# Editing a nanobody against FabG

The surface covered by the binder combined an exposed β-strand edge with a neighbouring helix that carried both hydrophobic and acidic side chains. It belonged to the 3-oxoacyl-[acyl-carrier-protein] reductase FabG from a Moraxellaceae bacterium, and the sequence used may represent just one domain.

Target: MTKSMAREMARKNILVNAIAPGFIQTEMTDILPEEVKLEMLKNIPLQRFGSPNDIADAVEFLISDKASYITGQVLSVNGGFYM

Starting nanobody (VHH): QVQLVESGGGLVQPGGSLRLSCAASGSLSDNSYMGWYRQAPGKQRELVAHISSAGRIVYADSVKGRFTISRDNAKNTVYLQMNSLKPEDTAVYYCNELVYDFSDGVIVVYRDDDSWGQGTQVTVSS

Predicted structure:
């Protein structure tokens, strides 16, 4: 989906990328039992949940001039979860 | 499609202040960054400041501490308060909206490099 949309939009000078978040600390995750949180953390190499700021930082990079040759990509922001 | 109109530019002495406005013709996206950019003659357009719909703000180093970006969602307007203006701030100032979506657990980010308005001229004369 992201790659085919990126090809179509590149003709219009529109860059299209995606961010695939991992486990992000939210109000929903804050109410989970501590043993559940610890089990989730075992599968995250960085040993912490991400934050909304981690996602916002990735969005800001992808909209910046520093990402001007990047399109059709999916950036995983997940602390290494799916490695 | 939302149209953006910049205003508030003018001629000002060094050390002076101006407030730029970016008025949208319709509702701004809940998932967007609104940014102020500027382009001086013979230079590339550069980011001045941007603000997300959630209030997250970034400033260019050259304006940090002197400029303040704010967003009034009720008026569909973004402002740039420019204080302690320097001759180096002379440029045409543009605003733009960069929209992102949530879809199927994924955030899709779009960047359109061709949709800029006429801008508003700021001149700081020594």
């Amino acid at each position: 989906m992201t790659k085919s949309m990126a090809r179509e939009m590149a003709r219009k000078n529109i860059l299209v990328n995606a961010i695939a978040p991992g486990f992000i600390q939210t109000e929903m995750t804050d109410i989970l039992p501590e043993e559940v949180k610890l089990e989730m953390l075992k599968n995250i190499p960085l040993q912490r949940f991400g934050s909304p700021n981690d996602i916002a930082d990735a969005v800001e990079f992808l909209i910046s001039d520093k990402a001007s040759y990047i399109t059709g990509q999916v950036l995983s922001v997940n602390g290494g979860f799916y490695m | 499609q939302v149209q953006l109109v910049e205003s508030g530019g003018g001629l000002v002495q060094p050390g002076g202040s101006l407030r730029l406005s970016c008025a949208a013709s319709g509702s701004l996206s809940d998932n967007s960054y609104m940014g102020w950019y500027r382009q001086a003659p013979g230079k590339q357009r550069e980011l001045v400041a941007h603000i997300s719909s959630a209030g997250r703000i970034v400033y260019a180093d050259s304006v940090k501490g002197r400029f303040t970006i704010s967003r009034d969602n009720a008026k569909n307007t973004v402002y740039l308060q420019m204080n302690s203006l320097k001759p180096e701030d002379t440029a045409v100032y543009y605003c733009n909206e960069l929209v992102y979506d949530f879809s199927d657990g994924v955030i899709v980010v779009y960047r359109d490099d061709d949709s800029w308005g006429q801008g508003t001229q700021v001149t700081v004369s020594s």

All structures and binding outcomes here were computed, with no experimental measurements behind them. Numbering runs sequentially along each chain and follows no antibody scheme.

In the starting model, the binder's CDR3 paired backbone to backbone with target Asn13, Leu15, Asn17 and Ile19, while CDR1 and CDR2 met the helix. This design served as the first running best.

## 1. R56H

Binder Arg56 in CDR2 formed salt bridges with target Asp57 and Glu60, hydrogen-bonded to Asn53 and rested on Ala56. The predicted binding verdict for R56H was roughly steady, and the edit was not kept.

His56 found no lasting contact, and the pose shifted. Binder Tyr33 lost its packing on the helix, while binder Tyr37 reached target Ile63 and binder Val106 and Val109 reached target Ile19. These gains may have offset the losses.

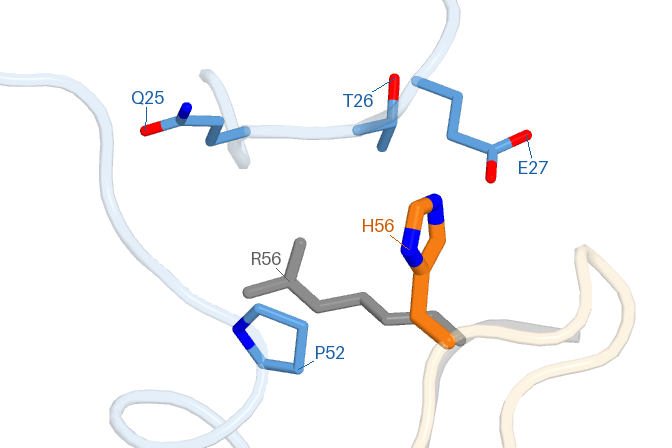
R56H, with the old binder overlaid on the new pose, showing the old side chain in gray, the new one in orange and target Gln25, Thr26, Glu27 and Pro52 in blue. Each close-up shows one of several predicted models, with close polar atoms joined by dashes; the description keeps to bonds found in a majority of the models.

## 2. L98D, V108F, D112L

In CDR3, Leu98 lay against target Ile63, Val108 grazed target Val16, Asn17 and Ala18, and Asp112 rested on target Ile14. With L98D, V108F and D112L, engagement was predicted to be largely preserved, and the running best stood.

Asp98 and Leu112 kept the same partners, and Phe108 settled on Ala18. Elsewhere, binder His50 and Asp113 gained packing, while binder Arg111 moved a hydrogen bond from the backbone of target Ser64 to that of Ile63 and left Ser68. Gains and costs may have cancelled.

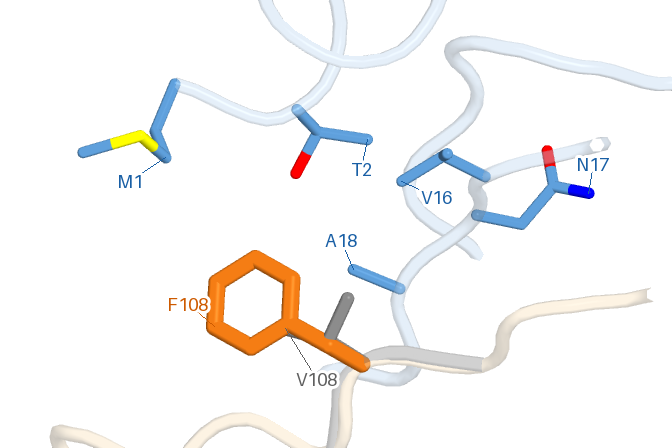
V108F beside target Met1, Thr2, Val16, Asn17 and Ala18.

## 3. Y33I

Binder Tyr33 in CDR1 covered target Val59, Glu60 and Ile63 and hydrogen-bonded to Glu60. The Y33I variant's predicted grip was looser than before, so tyrosine stayed.

No reliable pose emerged. Isoleucine lacks both the broad ring and the hydroxyl, which probably suited this partly greasy, partly acidic helix face.

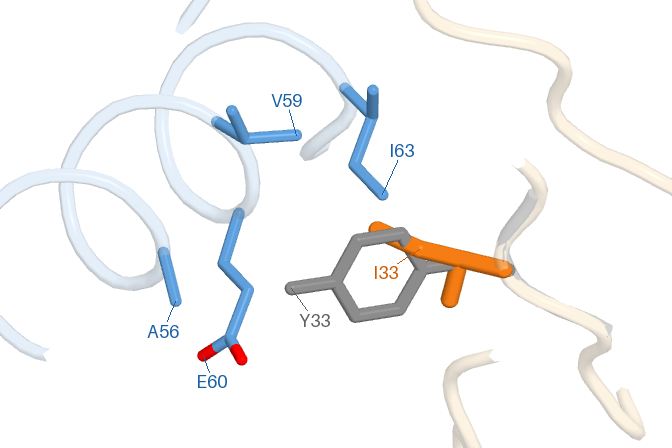
Y33I overlaid on the earlier pose, with target Ala56, Val59, Glu60 and Ile63.

## 4. I107L, Y110F, D112S

Along CDR3, Ile107 paired with the backbone of target Ile19, Tyr110 lay on target Met5 and Val16, and Asp112 touched target Ile14. Carrying I107L, Y110F and D112S, the modelled complex appeared less stable than the running best, and the edits were dropped.

The variant could not be placed with confidence. Losing a strand-favouring, β-branched residue at 107 was one possible cause, but no edit was isolated.

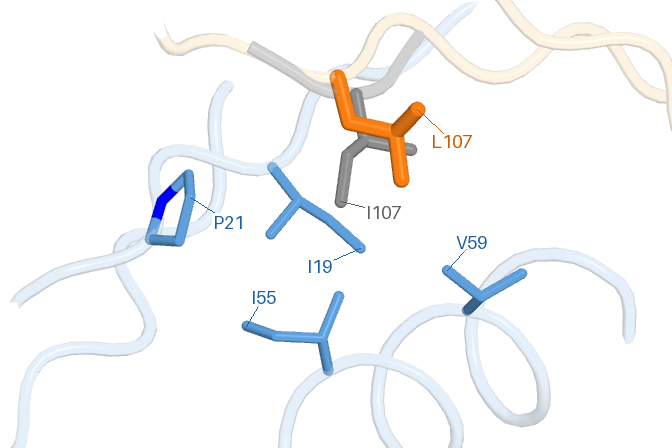
I107L with target Ile19, Pro21, Ile55 and Val59.

## 5. V106Y

Binder Val106 in CDR3 only brushed target Ala18, Ile19 and Pro21. The computed verdict on V106Y was improved binding, and this variant became the running best.

Tyr106 lay across target Ala18, Ala20 and Val74. These small nonpolar strand residues probably offered a shallow surface that a ring could cover and valine could scarcely reach.

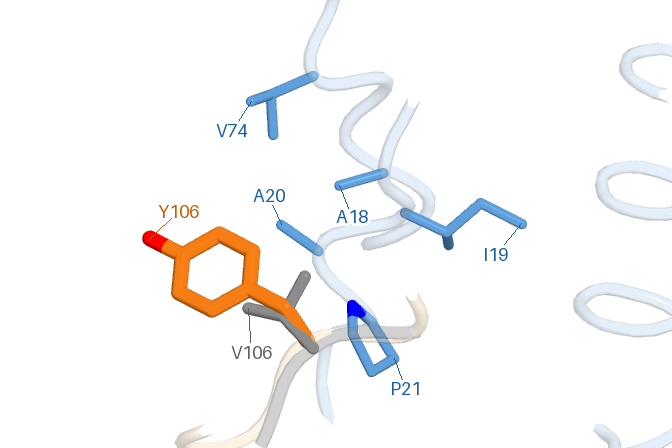
V106Y with target Ala18, Ile19, Ala20, Pro21 and Val74.

## 6. V58Y, G105I, Y106K

Binder Val58 in CDR2 skimmed target Glu60. In CDR3, Gly105 skimmed target Ile19 and Pro21, and Tyr106 covered the Ala18, Ala20 and Val74 patch. With V58Y, G105I and Y106K, engagement was expected to be severely impaired, and none was kept.

There was no dependable pose to inspect. A charge on the nonpolar patch was a plausible cost, as was added bulk at 58 or 105.

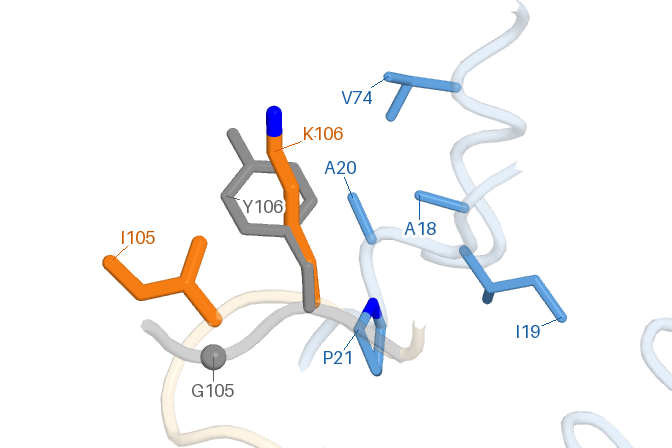
Y106K and G105I near target Ala18, Ile19, Ala20, Pro21 and Val74.

## 7. V58I

Binder Val58, in marginal contact with target Glu60, was lengthened by one carbon. The V58I variant's modelled grip was looser than before, and valine remained.

Ile58 did pack against Glu60. Crowding a carboxylate with hydrocarbon may have hindered its solvation, although the contacts alone did not explain the loss.

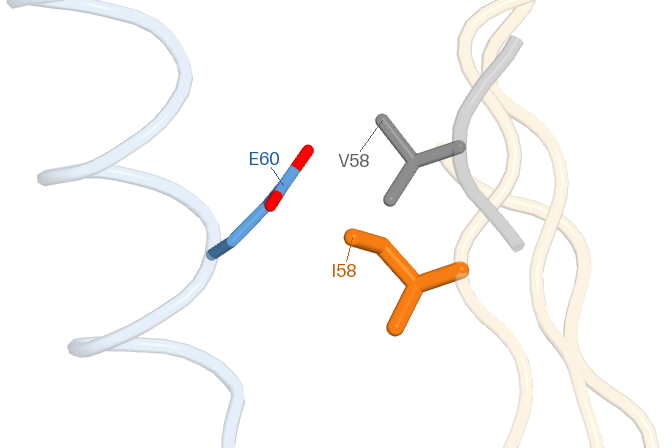
V58I beside target Glu60.

## 8. Y110K

Binder Tyr110 rested on target Met5 and Val16. Carrying Y110K, the predicted complex appeared about as stable as the running best, which was retained.

Lys110 kept Val16 and lost Met5. Its aliphatic stem apparently supplied enough packing, suggesting that the ring was dispensable here.

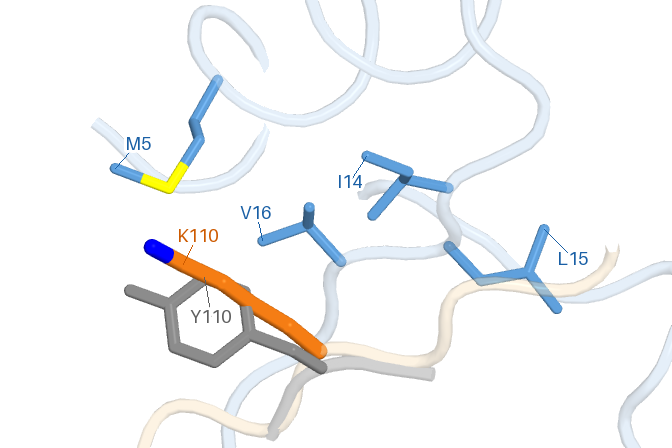
Y110K with target Met5, Ile14, Leu15 and Val16.

## 9. Y100I, I107V, Y110V

In CDR3, Tyr100 had no persistent partner, Ile107 paired with target Ile19, and Tyr110 touched target Met5 and Val16. The predicted verdict for Y100I, I107V and Y110V together was worsened binding, and the set was discarded.

Ile100 reached target Val59, Val107 kept the backbone bond, and Val110 held only Val16. Losing Met5 had been tolerated in Y110K, so that alone seemed an unlikely cause. Shrinking three side chains at once may have left the loop less well supported.

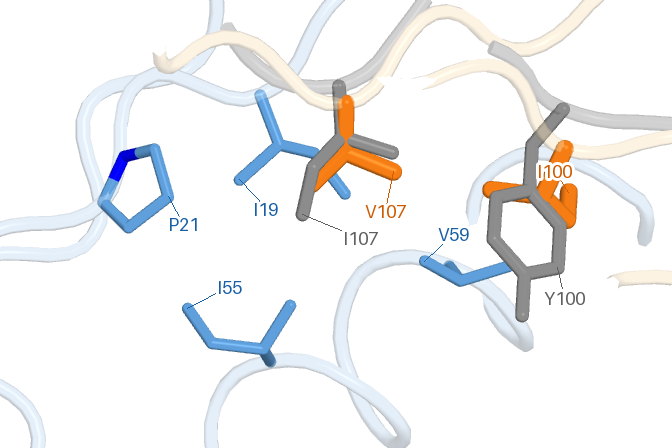
I107V and Y100I with target Ile19, Pro21, Ile55 and Val59.

## 10. S53R, I57T, Y106I

Binder Ser53 and Ile57 in CDR2 made no lasting target contact, whereas Tyr106 covered target Ala18, Ala20 and Val74. Once the binder took on S53R, I57T and Y106I, its computed engagement was greatly impaired, and the running best stood.

No trustworthy pose was obtained. Removal of the ring at 106 was a likely contributor, though the CDR2 edits could also have disturbed their own loop.

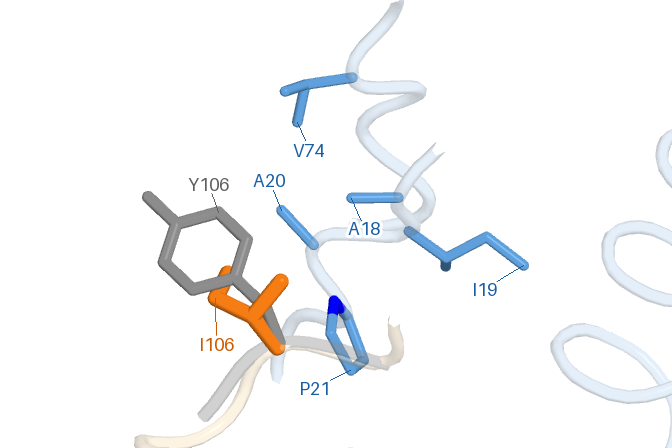
Y106I with target Ala18, Ile19, Ala20, Pro21 and Val74.

## 11. Y106F

This edit removed only the hydroxyl from binder Tyr106, on the same nonpolar patch. The Y106F variant's predicted grip was hardly tighter or looser than before, and tyrosine was retained.

Phe106 still covered target Ala18, Ala20 and Val74. The benefit at this position therefore seemed to come from the aromatic ring.

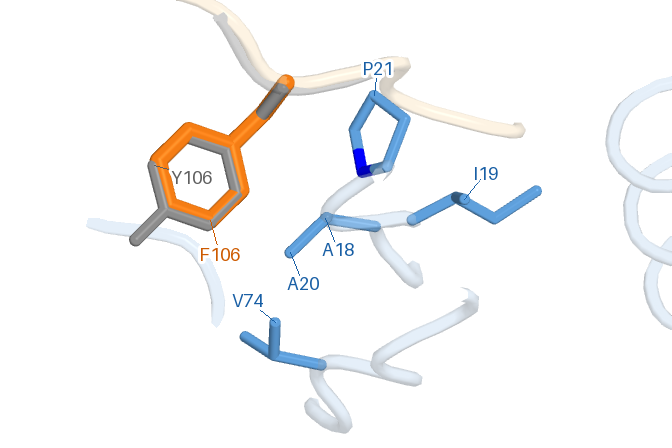
Y106F with target Ala18, Ile19, Ala20, Pro21 and Val74.

## 12. I107V, D112N, D113L

Binder Ile107 and Asp113 made backbone hydrogen bonds at opposite ends of the paired stretch, to target Ile19 and Asn13 respectively, and binder Asp112 touched target Ile14. Carrying I107V, D112N and D113L, the modelled complex appeared more stable than the running best, and all three edits were carried forward.

Those contacts survived, and Leu113 added packing against target Asn13 and Leu15. Binder Arg111 also gained a hydrogen bond to the backbone of target Ile63. The extra nonpolar contact may have helped, as may shedding two negative charges near a partly acidic surface, but the credit could not be divided.

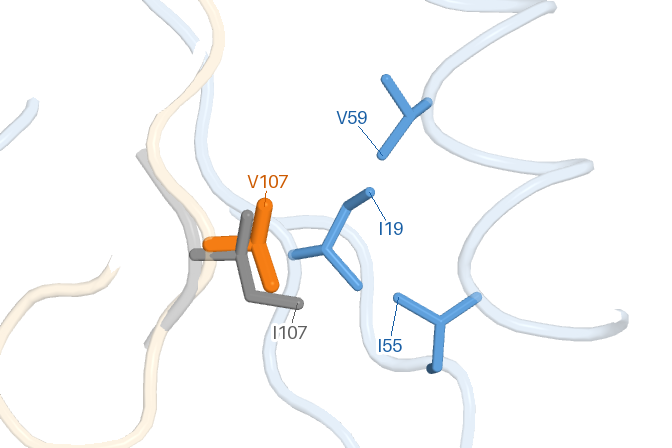
I107V with target Ile19, Ile55 and Val59.

## 13. L98I

Binder Leu98, near the start of CDR3, leaned on Ile63 of the target helix. The predicted verdict for L98I was improved binding, making this the running best.

Ile98 touched the same residue, so no new partner explained the gain. Its β-branched shape may have fitted more closely or steadied the local backbone.

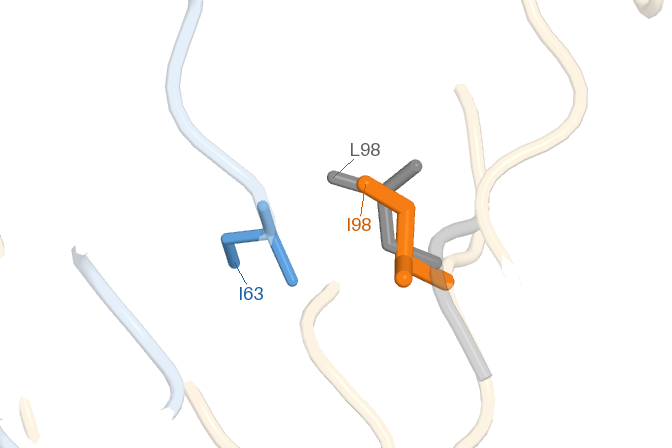
L98I beside target Ile63.

## 14. D30R

Binder Asp30 in CDR1 had no regular contact with the target. With the charge reversed by D30R, engagement was expected to be essentially preserved, and the edit was not adopted.

Arg30 likewise found no partner, which probably explained the indifference. Binder Val109 lost its contact with target Leu62 at no evident cost.

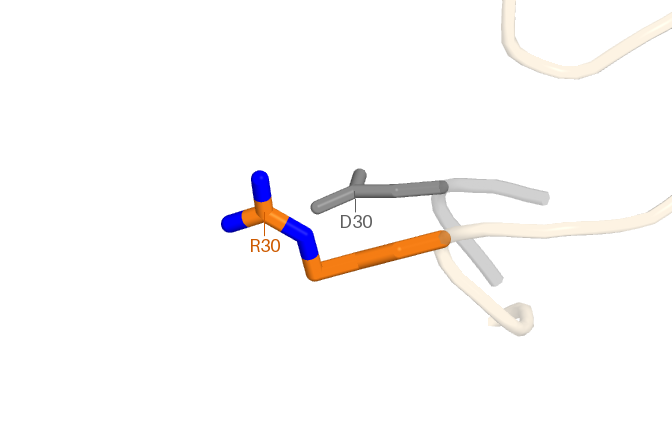
D30R, with no target residue near enough to be drawn.

## 15. G105A

Binder Gly105, just ahead of the paired stretch, lightly touched target Ile19 and Pro21. The G105A variant's computed grip was looser than before, so glycine stayed.

Ala105 made the same faint contacts, leaving the loss unexplained by packing. Glycine may have allowed a backbone turn that positioned the neighbouring Tyr106.

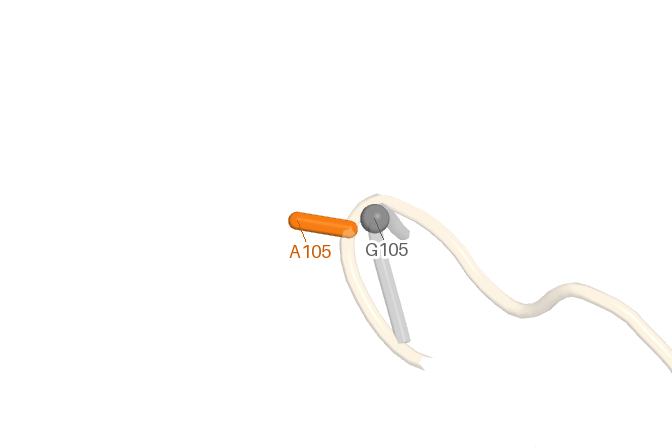
G105A, with no target residue within drawing range.

## 16. Y110V

Binder Tyr110, still against target Met5 and Val16, was changed to valine on its own. Carrying Y110V, the predicted complex appeared about as stable as the running best, which stayed unchanged.

Like lysine earlier, Val110 retained only Val16. This supported the inference that the Met5 contact added little.

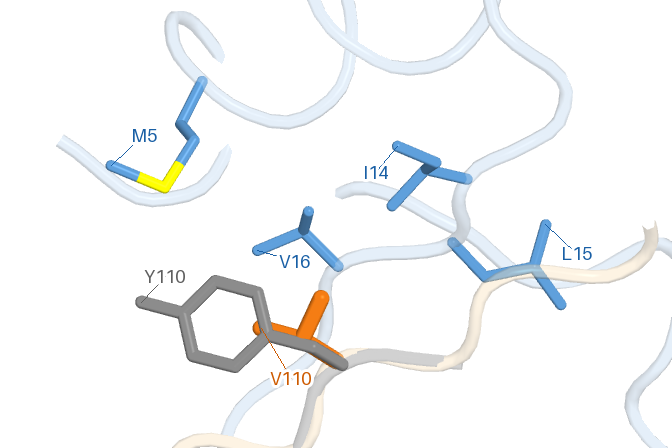
Y110V with target Met5, Ile14, Leu15 and Val16.

## 17. Y100I

In the running best, binder Tyr100 just grazed target Val59. The computed binding verdict for Y100I was roughly steady, and the edit was left out.

Ile100 packed against Val59, but binder Val109 lost its own contact with that residue. One hydrophobic contact seemed to have replaced another.

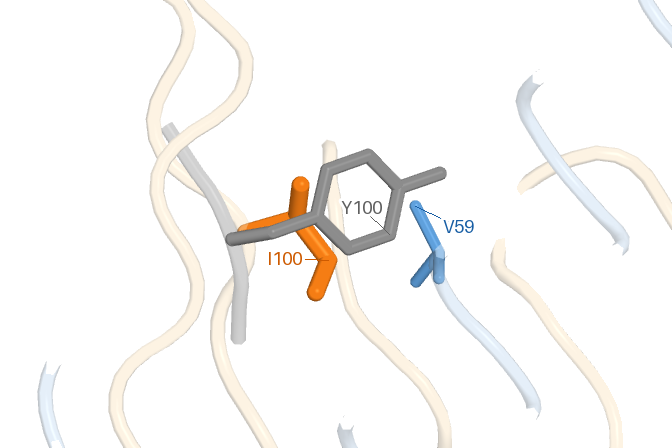
Y100I beside target Val59.

## 18. Y100K, Y106F, Y110T

Binder Tyr100 bordered target Val59, Tyr106 covered target Ala18, Ala20 and Val74, and Tyr110 met target Met5 and Val16. With Y100K, Y106F and Y110T, engagement was predicted to be severely impaired, and the edits were rejected.

The binder had no convincing placement. Y106F had been neutral alone on an earlier background, and position 110 had accepted other residues, so suspicion fell on a lysine beside hydrophobic Val59. A combined effect of replacing three tyrosines remained possible.

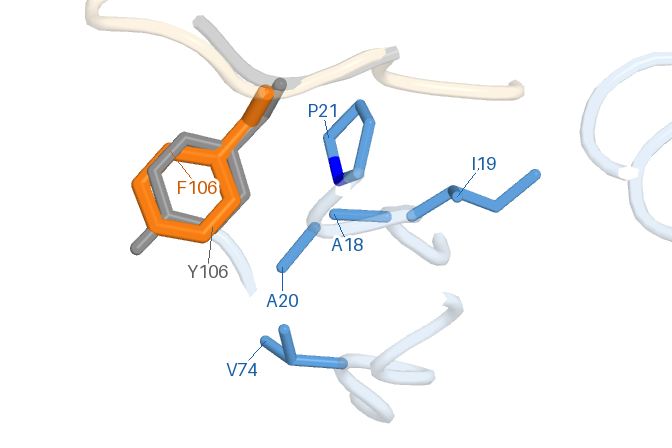
Y106F near target Ala18, Ile19, Ala20, Pro21 and Val74.

## The resulting design

The overall best was variant 13, carrying L98I, V106Y, I107V, D112N and D113L. Its predicted binding was far better than that of the starting design, and its interface was modelled with moderate confidence.

Final sequence: QVQLVESGGGLVQPGGSLRLSCAASGSLSDNSYMGWYRQAPGKQRELVAHISSAGRIVYADSVKGRFTISRDNAKNTVYLQMNSLKPEDTAVYYCNEIVYDFSDGYVVVYRNLDSWGQGTQVTVSS

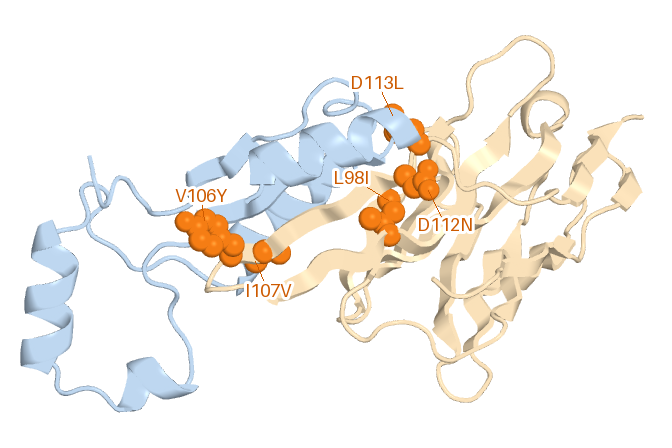
The whole final complex, with the target in pale blue, the binder in pale orange and side chains that differ from the start as orange spheres.

## What this target wants from a binder

The predictions favoured an extended CDR3 whose backbone at 107, 109, 111 and 113 paired with target Ile19, Asn17, Leu15 and Asn13. At one end, they favoured tyrosine or phenylalanine at binder 106, over target Ala18, Ala20 and Val74. At the other, they favoured neutral Asn112 and nonpolar Leu113, tested as a set with Val107. Binder Arg111, never edited, formed a salt bridge with target Asp65 and hydrogen-bonded to the nearby backbone.

On the helix, the preferred binder residues were isoleucine at 98, against target Ile63, and tyrosine at 33, spanning target Val59, Glu60 and Ile63. Binder Arg56 complemented target Asp57 and Glu60, although histidine fared similarly in a shifted pose. Binder positions 30, 100 and 110 tolerated the single edits tried.

The predictions argued against replacing binder Gly105, enlarging Val58 or swapping Tyr33 for isoleucine. Less directly, they disfavoured losing the ring at 106 or placing lysine beside the nonpolar patches. Edits tolerated in one setting also appeared in losing combinations, so tolerance could not be assumed to carry over.